# Antibody Fv design against a DUF6894 family protein

The target was a DUF6894 family protein from Hyphomicrobiales.

Target sequence: MPRYKFHVYDGRSDVRPDEEELPDADAARREGIRRAGATLVLDAQILRPDTEWRLEVKDERGLVLYRMDFSITASSAVAR

Starting Fv, with heavy chain (HC) and light chain (LC) each numbered sequentially: VH: DVQLQESGPGLVKPSQSLSLTCSVTGYSIEMPGRSNWIRQFPGNKLEWMGYISYTGNTNYNPSLKNRVSITRDTSKNQFFLKLNSVTAEDTARYYCTRRHFRREYWGQGTLVTVSA VL: DIVMTQSQKFMSTSVGDRVSITCKASQNIGNDLAWYQQKPGQSPKLLIYSASSRNTGVPDRFTGSGSGTDFTLTINNMKSEDLADYFCQQDLRNTYTFGAGTKLELK

Predicted starting complex, target first:
Amino acid sequence: MPRYKFHVYDGRSDVRPDEEELPDADAARREGIRRAGATLVLDAQILRPDTEWRLEVKDERGLVLYRMDFSITASSAVAR
Amino acid sequence: DVQLQESGPGLVKPSQSLSLTCSVTGYSIEMPGRSNWIRQFPGNKLEWMGYISYTGNTNYNPSLKNRVSITRDTSKNQFFLKLNSVTAEDTARYYCTRRHFRREYWGQGTLVTVSA
Amino acid sequence: DIVMTQSQKFMSTSVGDRVSITCKASQNIGNDLAWYQQKPGQSPKLLIYSASSRNTGVPDRFTGSGSGTDFTLTINNMKSEDLADYFCQQDLRNTYTFGAGTKLELK
């Protein structure tokens, strides 16, 4: 089975990547969504509105197959 | 708050099997991640024993492959270690761990002594 | 199998010192290396992953460096709370191998 890598970028230089053997790129996309969701749940207390956040799904050679972005935009009403 | 707690017999006789349970709270083992067993020998050396992934796939330390099995019960949010044919050299503190990206959770460890 | 070697089992140090702990891999592991800290009576704690990335909550006096086969954990301005065992670990290809550990002690 092909191997895929999952890299999260959350405003730090590197986040420890995960990897998984999956049957194809469609399975890797679905896996990336699950991992993005799990990470966002776990990191909710440290994500700030100006944080650049993305998850990249890569093949074994490092080619980015999917990019998943998450952003929080604060209105001026919350600025103090 | 994610917590892992090891449980099982603290004393096992040689040639028998060691069986341990890791109970996980605050995080579902059906969420992405790997559930590991790691042991620490007298003298502090650490050895990774294997994992079960959230999809049920397993991977074992080759030095233990014929003796170790790792299973889970997702309905109880638990995973298990079985180590067959133990000897005094298997006396160690056994940790369960859970890993997802940089998130890494360790139990407190449980001491297992193999003695007649 | 990848063997991780920490050549010094013990290192004597003083508060305020700069301390460097080394780890060598038996083959090229790129940057797939982690450093763990273990204080007496506690489970290991992840300090550094991907050779040089600090985990959340780790003070910036801890720095990881190196790639390939030679790796270093450096503690700048050593504090008494940093007295612990330190382990390197490779996590290449879904296997995990630990070094034997280095214990920091007061002079």
């Amino acid at each position: 089975m092909p191997r895929y890598k999952f890299h999260v970028y959350d405003g730090r230089s590197d986040v420890r990547p995960d990897e998984e053997e999956l049957p194809d790129a469609d399975a890797a996309r679905r896996e990336g969504i699950r991992r993005a969701g799990a990470t966002l749940v776990l990191d909710a207390q440290i994500l700030r509105p100006d944080t650049e956040w993305r998850l990249e799904v890569k093949d074994e050679r490092g080619l980015v197959l999917y990019r998943m972005d998450f952003s929080i935009t604060a209105s001026s009403a919350v600025a103090r | 708050d994610v917590q892992l707690q090891e449980s099982g017999p603290g004393l096992v006789k040689p040639s028998q099997s060691l069986s341990l349970t890791c109970s996980v709270t605050g995080y579902s083992i059906e969420m992405p991640g790997r559930s590991n067993w790691i042991r620490q020998f007298p003298g502090n050396k650490l050895e990774w024993m294997g994992y079960i992934s959230y999809t049920g796939n397993t991977n074992y330390n080759p030095s233990l492959k014929n003796r170790v099995s790792i299973t889970r019960d997702t309905s109880k949010n638990q995973f298990f270690l079985k180590l067959n044919s133990v000897t005094a050299e298997d006396t160690a503190r056994y940790y369960c761990t859970r890993r997802h990206f940089r998130r890494e959770y360790w139990g407190q460890g449980t001491l297992v002594t193999v003695s007649a | 199998d990848i063997v991780m070697t920490q050549s010094q089992k013990f290192m004597s140090t003083s508060v305020g010192d700069r301390v460097s702990i080394t780890c060598k891999a038996s083959q090229n592991i790129g940057n797939d290396l982690a450093w763990y800290q273990q204080k007496p009576g506690q489970s290991p704690k992840l300090l550094i992953y991907s050779a040089s990335s600090r985990n959340t909550g780790v003070p910036d006096r801890f720095t990881g460096s190196g790639s390939g086969t030679d790796f270093t954990l450096t503690i700048n301005n050593m504090k008494s709370e940093d007295l612990a065992d330190y382990f390197c670990q490779q996590d290449l290809r879904n296997t995990y191998t630990f070094g034997a550990g280095t214990k920091l002690e007061l002079k």

All structures and outcomes here were computed by a predictive model and have not been tested experimentally.

## 1. HC F101Y and LC N94D

With HC F101Y and LC N94D, the modelled complex seemed far more loosely bound. Originally, F101 in CDR-H3 nestled among target F6, V8, V15, P17, D18 and R35, while N94 touched target E19. The variant could not be placed reliably. A hydroxyl in a partly hydrophobic site or an acid beside E19 could each have been costly. The starting Fv remained the working design.

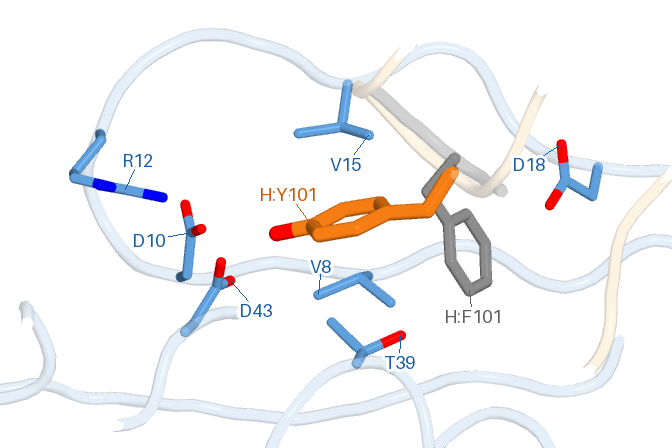
HC F101Y, with the old side chain gray, the new one orange, and target residues including V8, V15 and D18 blue. These views use one predicted model apiece and draw its polar contacts as dashes; the description keeps to bonds found in a majority of the models.

## 2. LC Y49V

The binder with LC Y49V was expected to bind about as avidly as the working design. This framework tyrosine lay along target D14, V15 and R16 and hydrogen-bonded to the D14 backbone. Valine reached only R16, suggesting that the ring's other contacts added little. The mutation was not kept.

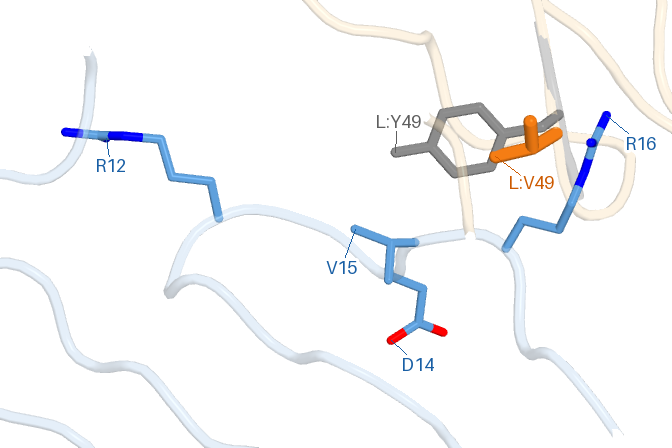
LC Y49V with target R12, D14, V15 and R16.

## 3. LC T56P

The predicted grip of the LC T56P variant neither tightened nor loosened appreciably. Threonine at this CDR-L2 position had no stable contact, and proline only grazed target R12. The site was probably too peripheral to matter, and threonine stayed.

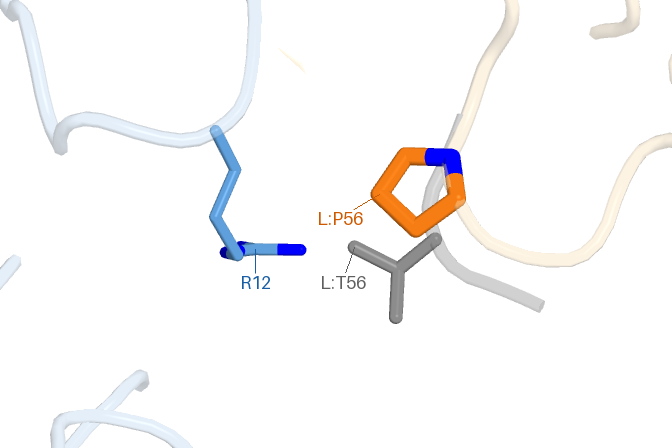
LC T56P beside target R12.

## 4. HC H100S

Versus the working design, the HC H100S variant was predicted to be the weaker binder. The CDR-H3 histidine had rested against A38 on the target helix. With serine, the binding mode became uncertain, perhaps because so small a side chain left that surface uncovered. It was discarded.

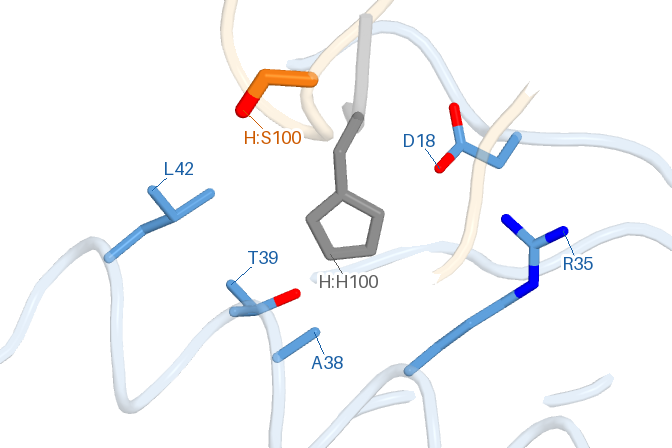
HC H100S near target R35, A38, T39 and L42.

## 5. HC F101L

HC F101L likely made the Fv a much looser binder, according to the model. No dependable arrangement of the complex emerged. Leucine is hydrophobic too, but presumably could not replace the broad, flat ring against target F6, V8 and V15. Phenylalanine was retained.

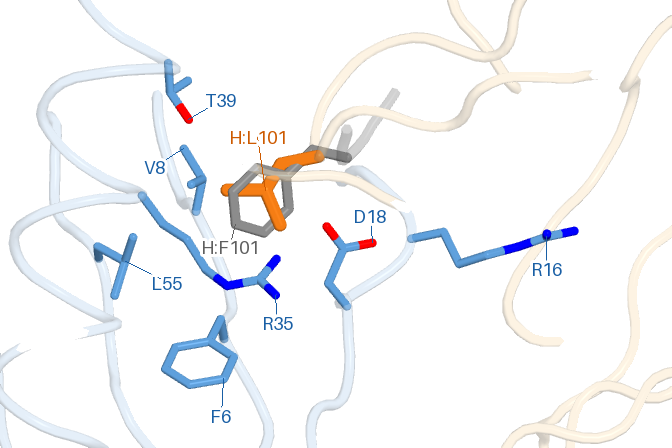
HC F101L with target residues including F6, V8, D18 and R35.

## 6. HC Y54G

With HC Y54G, the predicted complex seemed more tightly bound. The CDR-H2 tyrosine had leaned on target E31 and hydrogen-bonded to it. Glycine made no lasting contact, but new hydrogen bonds joined HC S53 to target E20 and HC N57 to the target E21 backbone. Removing the ring may have let the loop settle against this strand. The variant became the working design.

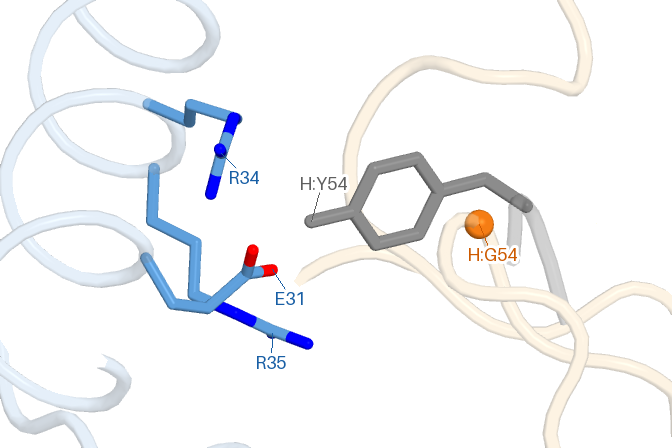
HC Y54G opposite target E31, R34 and R35.

## 7. LC S53E

The binder with LC S53E was expected to bind about as avidly as the working design. Serine brushed target D14, and glutamate brushed S13 and D14. Such glancing contact probably explains why an acid was tolerated near D14. The mutation was not adopted.

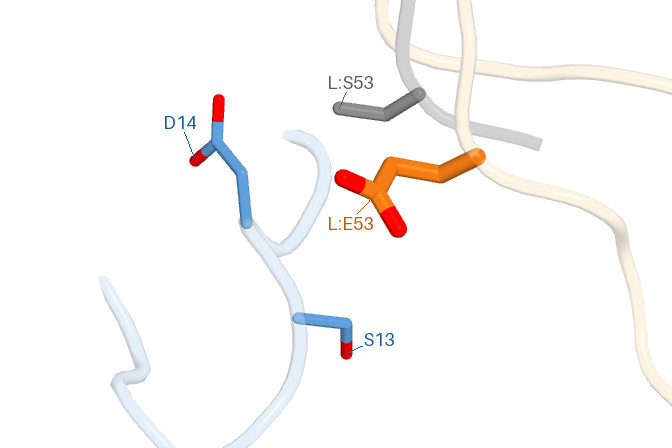
LC S53E next to target S13 and D14.

## 8. HC R103Q and HC E104D

The modelled grip of the HC R103Q and E104D variant loosened sharply. R103 had formed a salt bridge with target D43 and a hydrogen bond to the L42 backbone, whereas glutamine merely touched L42. E104 had paired with target R16, which aspartate did not. With both ion pairs gone from CDR-H3, the cost could not be apportioned. Both mutations were dropped.

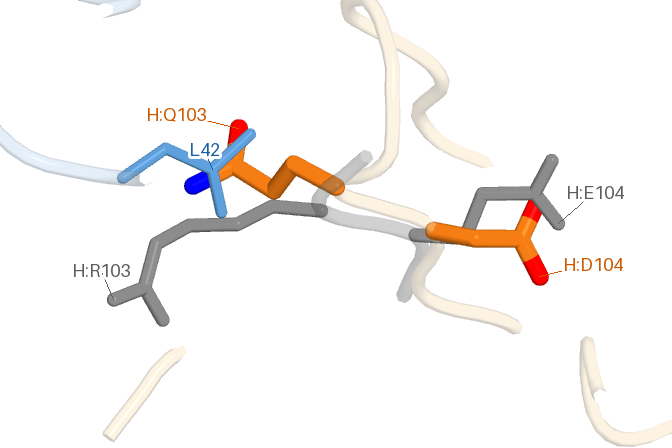
HC R103Q and E104D with target L42, the old binder superimposed on the new pose.

## 9. HC H100F

Versus the working design, the HC H100F variant was predicted to be the stronger binder. Histidine touched target A38 and T39, and phenylalanine extended that footprint to R35 and L42. Together with the serine result, this suggested that the helix face rewards a large nonpolar ring. H100F joined the working design.

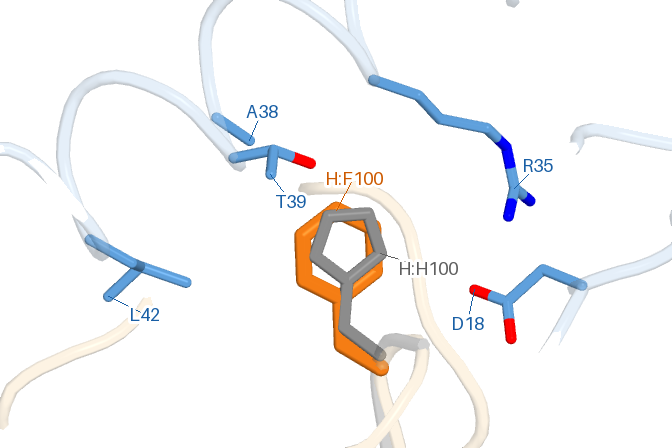
HC H100F against target R35, A38, T39 and L42.

## 10. LC S50R and LC D91E

LC S50R with LC D91E likely made the Fv a tighter binder in the model. S50 had only skimmed target R16 and P17. Arginine stretched along target D14 to R16, forming a salt bridge with D14 and a hydrogen bond to the V15 backbone. At position 91, glutamate kept aspartate's salt bridge to target R16 and also touched P17.

The longer side chains plausibly held this charged loop better, although HC F101 lost its backbone hydrogen bond to target D18. Neither mutation was tested alone, and both were carried forward.

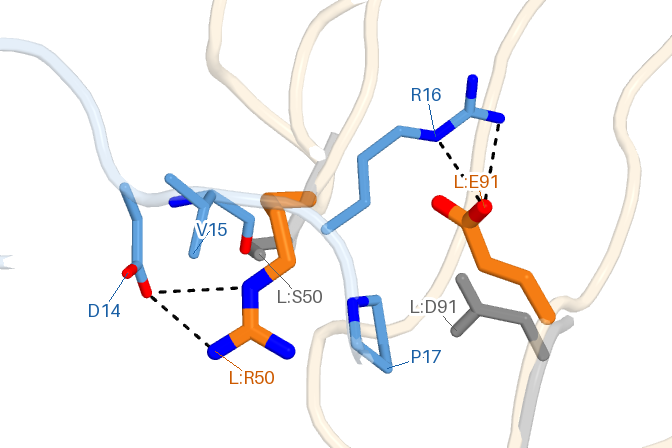
LC S50R and D91E around target D14, V15, R16 and P17.

## 11. HC R34K and HC E104D

With HC R34K and E104D, the computed complex seemed much more loosely bound. In CDR-H1, arginine's hydrogen bond to the target E19 backbone gave way to a lysine salt bridge with D18. D104 again failed to engage target R16. That recurring loss cast suspicion on E104D without isolating it. Neither mutation was kept.

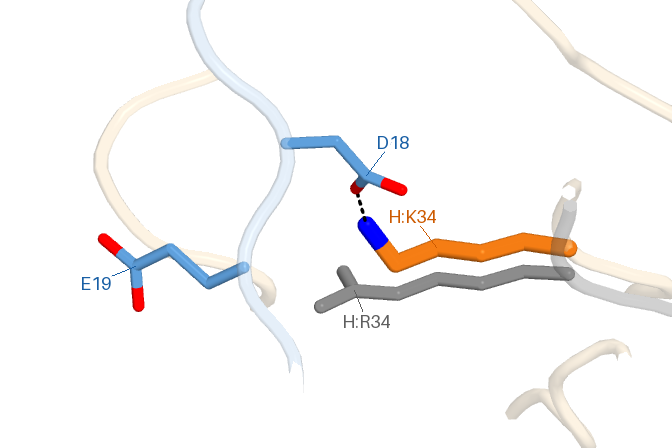
HC R34K near target D18 and E19.

## 12. HC R34K

The binder with HC R34K alone was expected to bind about as avidly as the working design. Lysine kept the bond to the target E19 backbone and paired with D18, but sat near the positive target R35, which may have offset the gain. This pointed to E104D as the liability in the preceding variant. Arginine stayed.

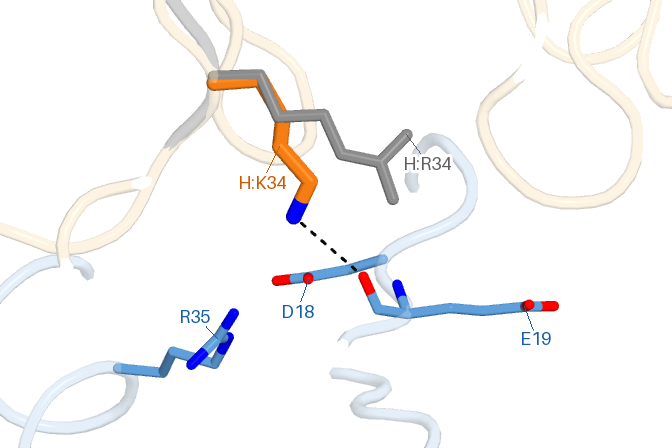
HC R34K among target D18, E19 and R35.

## 13. HC R99N and HC R103N

The predicted grip of the HC R99N and R103N variant loosened. R99 had lain against target R16 despite their like charges, and asparagine gave up that contact. N103 still touched target L42 but offered D43 a hydrogen bond in place of a salt bridge. Any relief of repulsion apparently did not cover these losses, and the pair was set aside.

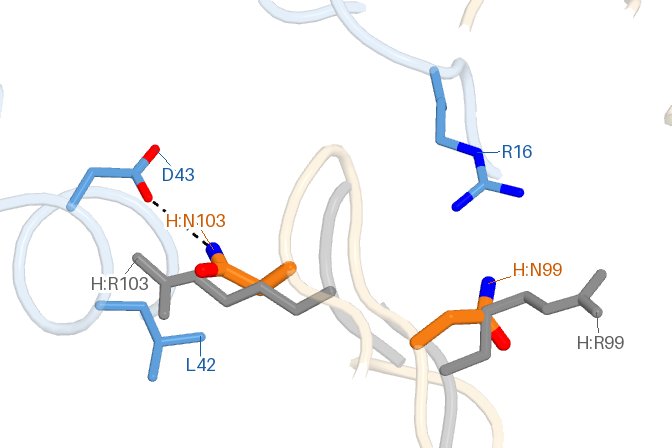
HC R99N and R103N with target R16, L42 and D43.

## 14. HC G54Y

Versus the working design, the HC G54Y revertant was predicted to be by far the weaker binder. Unlike glycine, tyrosine touched and hydrogen-bonded to target E31 and R34. However, neighboring HC T55 lost contact with target E20 and E31. As in variant 6, the ring appeared to obstruct the fit of CDR-H2 despite making bonds of its own. Glycine was retained.

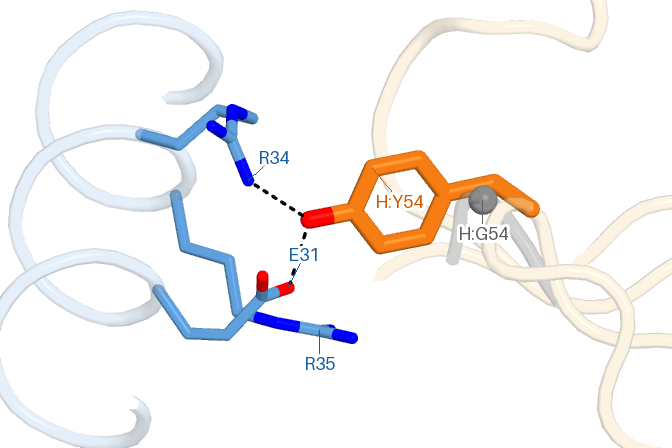
HC G54Y facing target E31, R34 and R35.

## 15. HC R102P and LC Y49W

HC R102P with LC Y49W likely made the Fv a looser binder, by prediction. R102 had paired with target D10, lain against R12 and V15, and hydrogen-bonded to the S13 backbone. Y49 had bonded to target S13 and touched R16. Neither replacement held a stable contact. The earlier tolerance of LC V49 made proline the likelier cause, though tryptophan's bulk could also have hurt. Both were rejected.

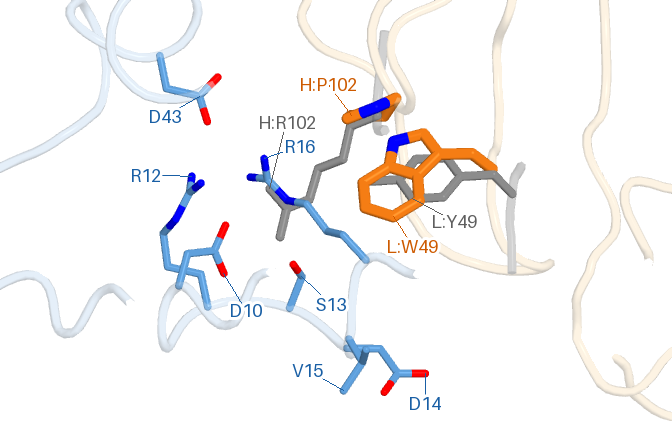
HC R102P and LC Y49W with target residues including D10, R12, S13, V15 and R16.

## 16. HC E104D

With HC E104D alone, the modelled complex seemed far more loosely bound. The salt bridge to target R16 disappeared again, and a new one from LC D32 to R16 did not compensate. Aspartate has the same charge but is one methylene shorter, so reach was probably decisive. Glutamate stayed.

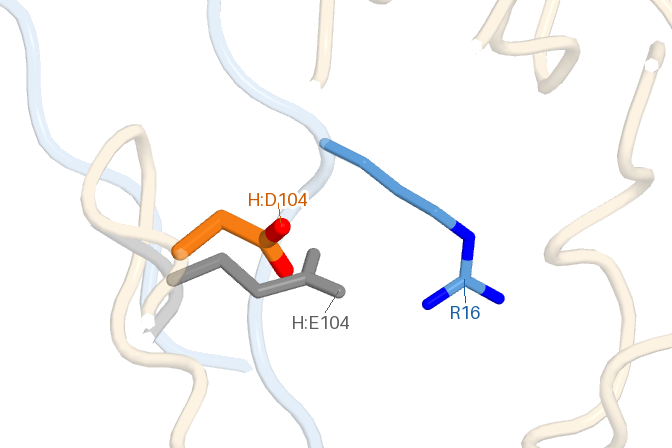
HC E104D and target R16.

## 17. HC F101Y and LC Y49F

The binder with HC F101Y and LC Y49F was expected to bind about as avidly as the working design. Y101 kept target V8 and V15, traded F6 and D18 for T39 and D43, and hydrogen-bonded to D10, R12 and D43. F49 still touched target R16 but lost the bond to S13. Tyrosine could therefore be accommodated at 101, so the result of variant 1 may have reflected LC N94D or the earlier background. The pair was not adopted.

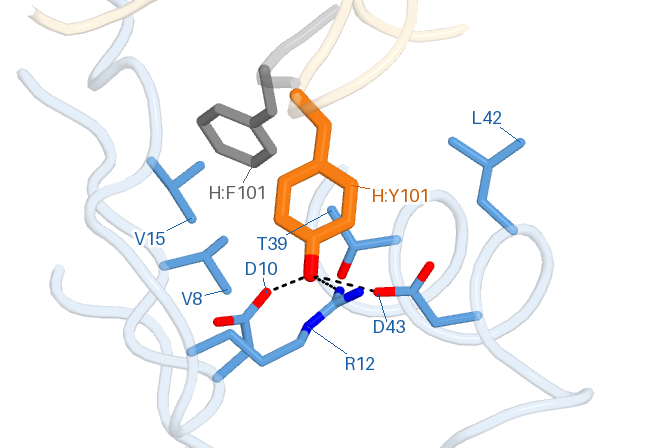
HC F101Y with target residues including V8, D10, R12, V15 and D43.

## 18. HC R103M

The predicted grip of the HC R103M variant loosened. Methionine preserved the contact with target L42 but lost the hydrogen bond to its backbone and the salt bridge to D43, which paired with HC R102 instead. Consistent with the glutamine and asparagine variants, arginine's charged tip appeared to matter. The mutation was not kept.

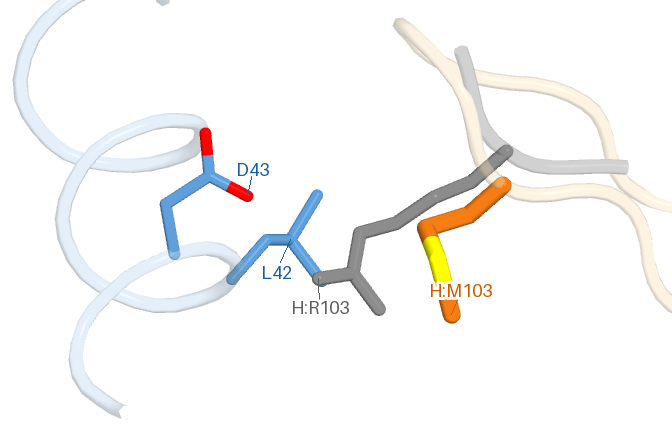
HC R103M beside target L42 and D43.

## Final design

The best design carried HC Y54G, HC H100F, LC S50R and LC D91E. It was predicted to bind far more strongly than the starting Fv, with a confidently modelled interface.

Final sequence: VH: DVQLQESGPGLVKPSQSLSLTCSVTGYSIEMPGRSNWIRQFPGNKLEWMGYISGTGNTNYNPSLKNRVSITRDTSKNQFFLKLNSVTAEDTARYYCTRRFFRREYWGQGTLVTVSA VL: DIVMTQSQKFMSTSVGDRVSITCKASQNIGNDLAWYQQKPGQSPKLLIYRASSRNTGVPDRFTGSGSGTDFTLTINNMKSEDLADYFCQQELRNTYTFGAGTKLELK

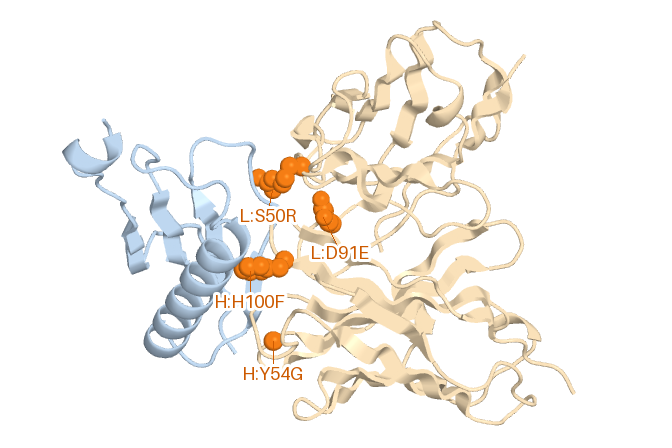
The final complex, with the target pale blue, the binder pale orange, and side chains that differ from the start as orange spheres.

## What the target wants from a binder

The predictions favored an interface built around CDR-H3, with phenylalanine at HC 100 covering the target helix at R35, A38 and L42, and an aromatic ring at HC 101 against target V8 and V15. They also favored long charged side chains: HC E104 for target R16, HC R103 for D43 and, less certainly, HC R102 for D10. LC R50 and E91, supported only as a pair, engaged target D14 and R16. Glycine at HC 54 appeared to let CDR-H2 meet target E20 and E21.

The predictions argued against tyrosine at HC 54, serine at HC 100, leucine at HC 101, an uncharged residue at HC 103 and, most consistently, shortening HC E104 to aspartate.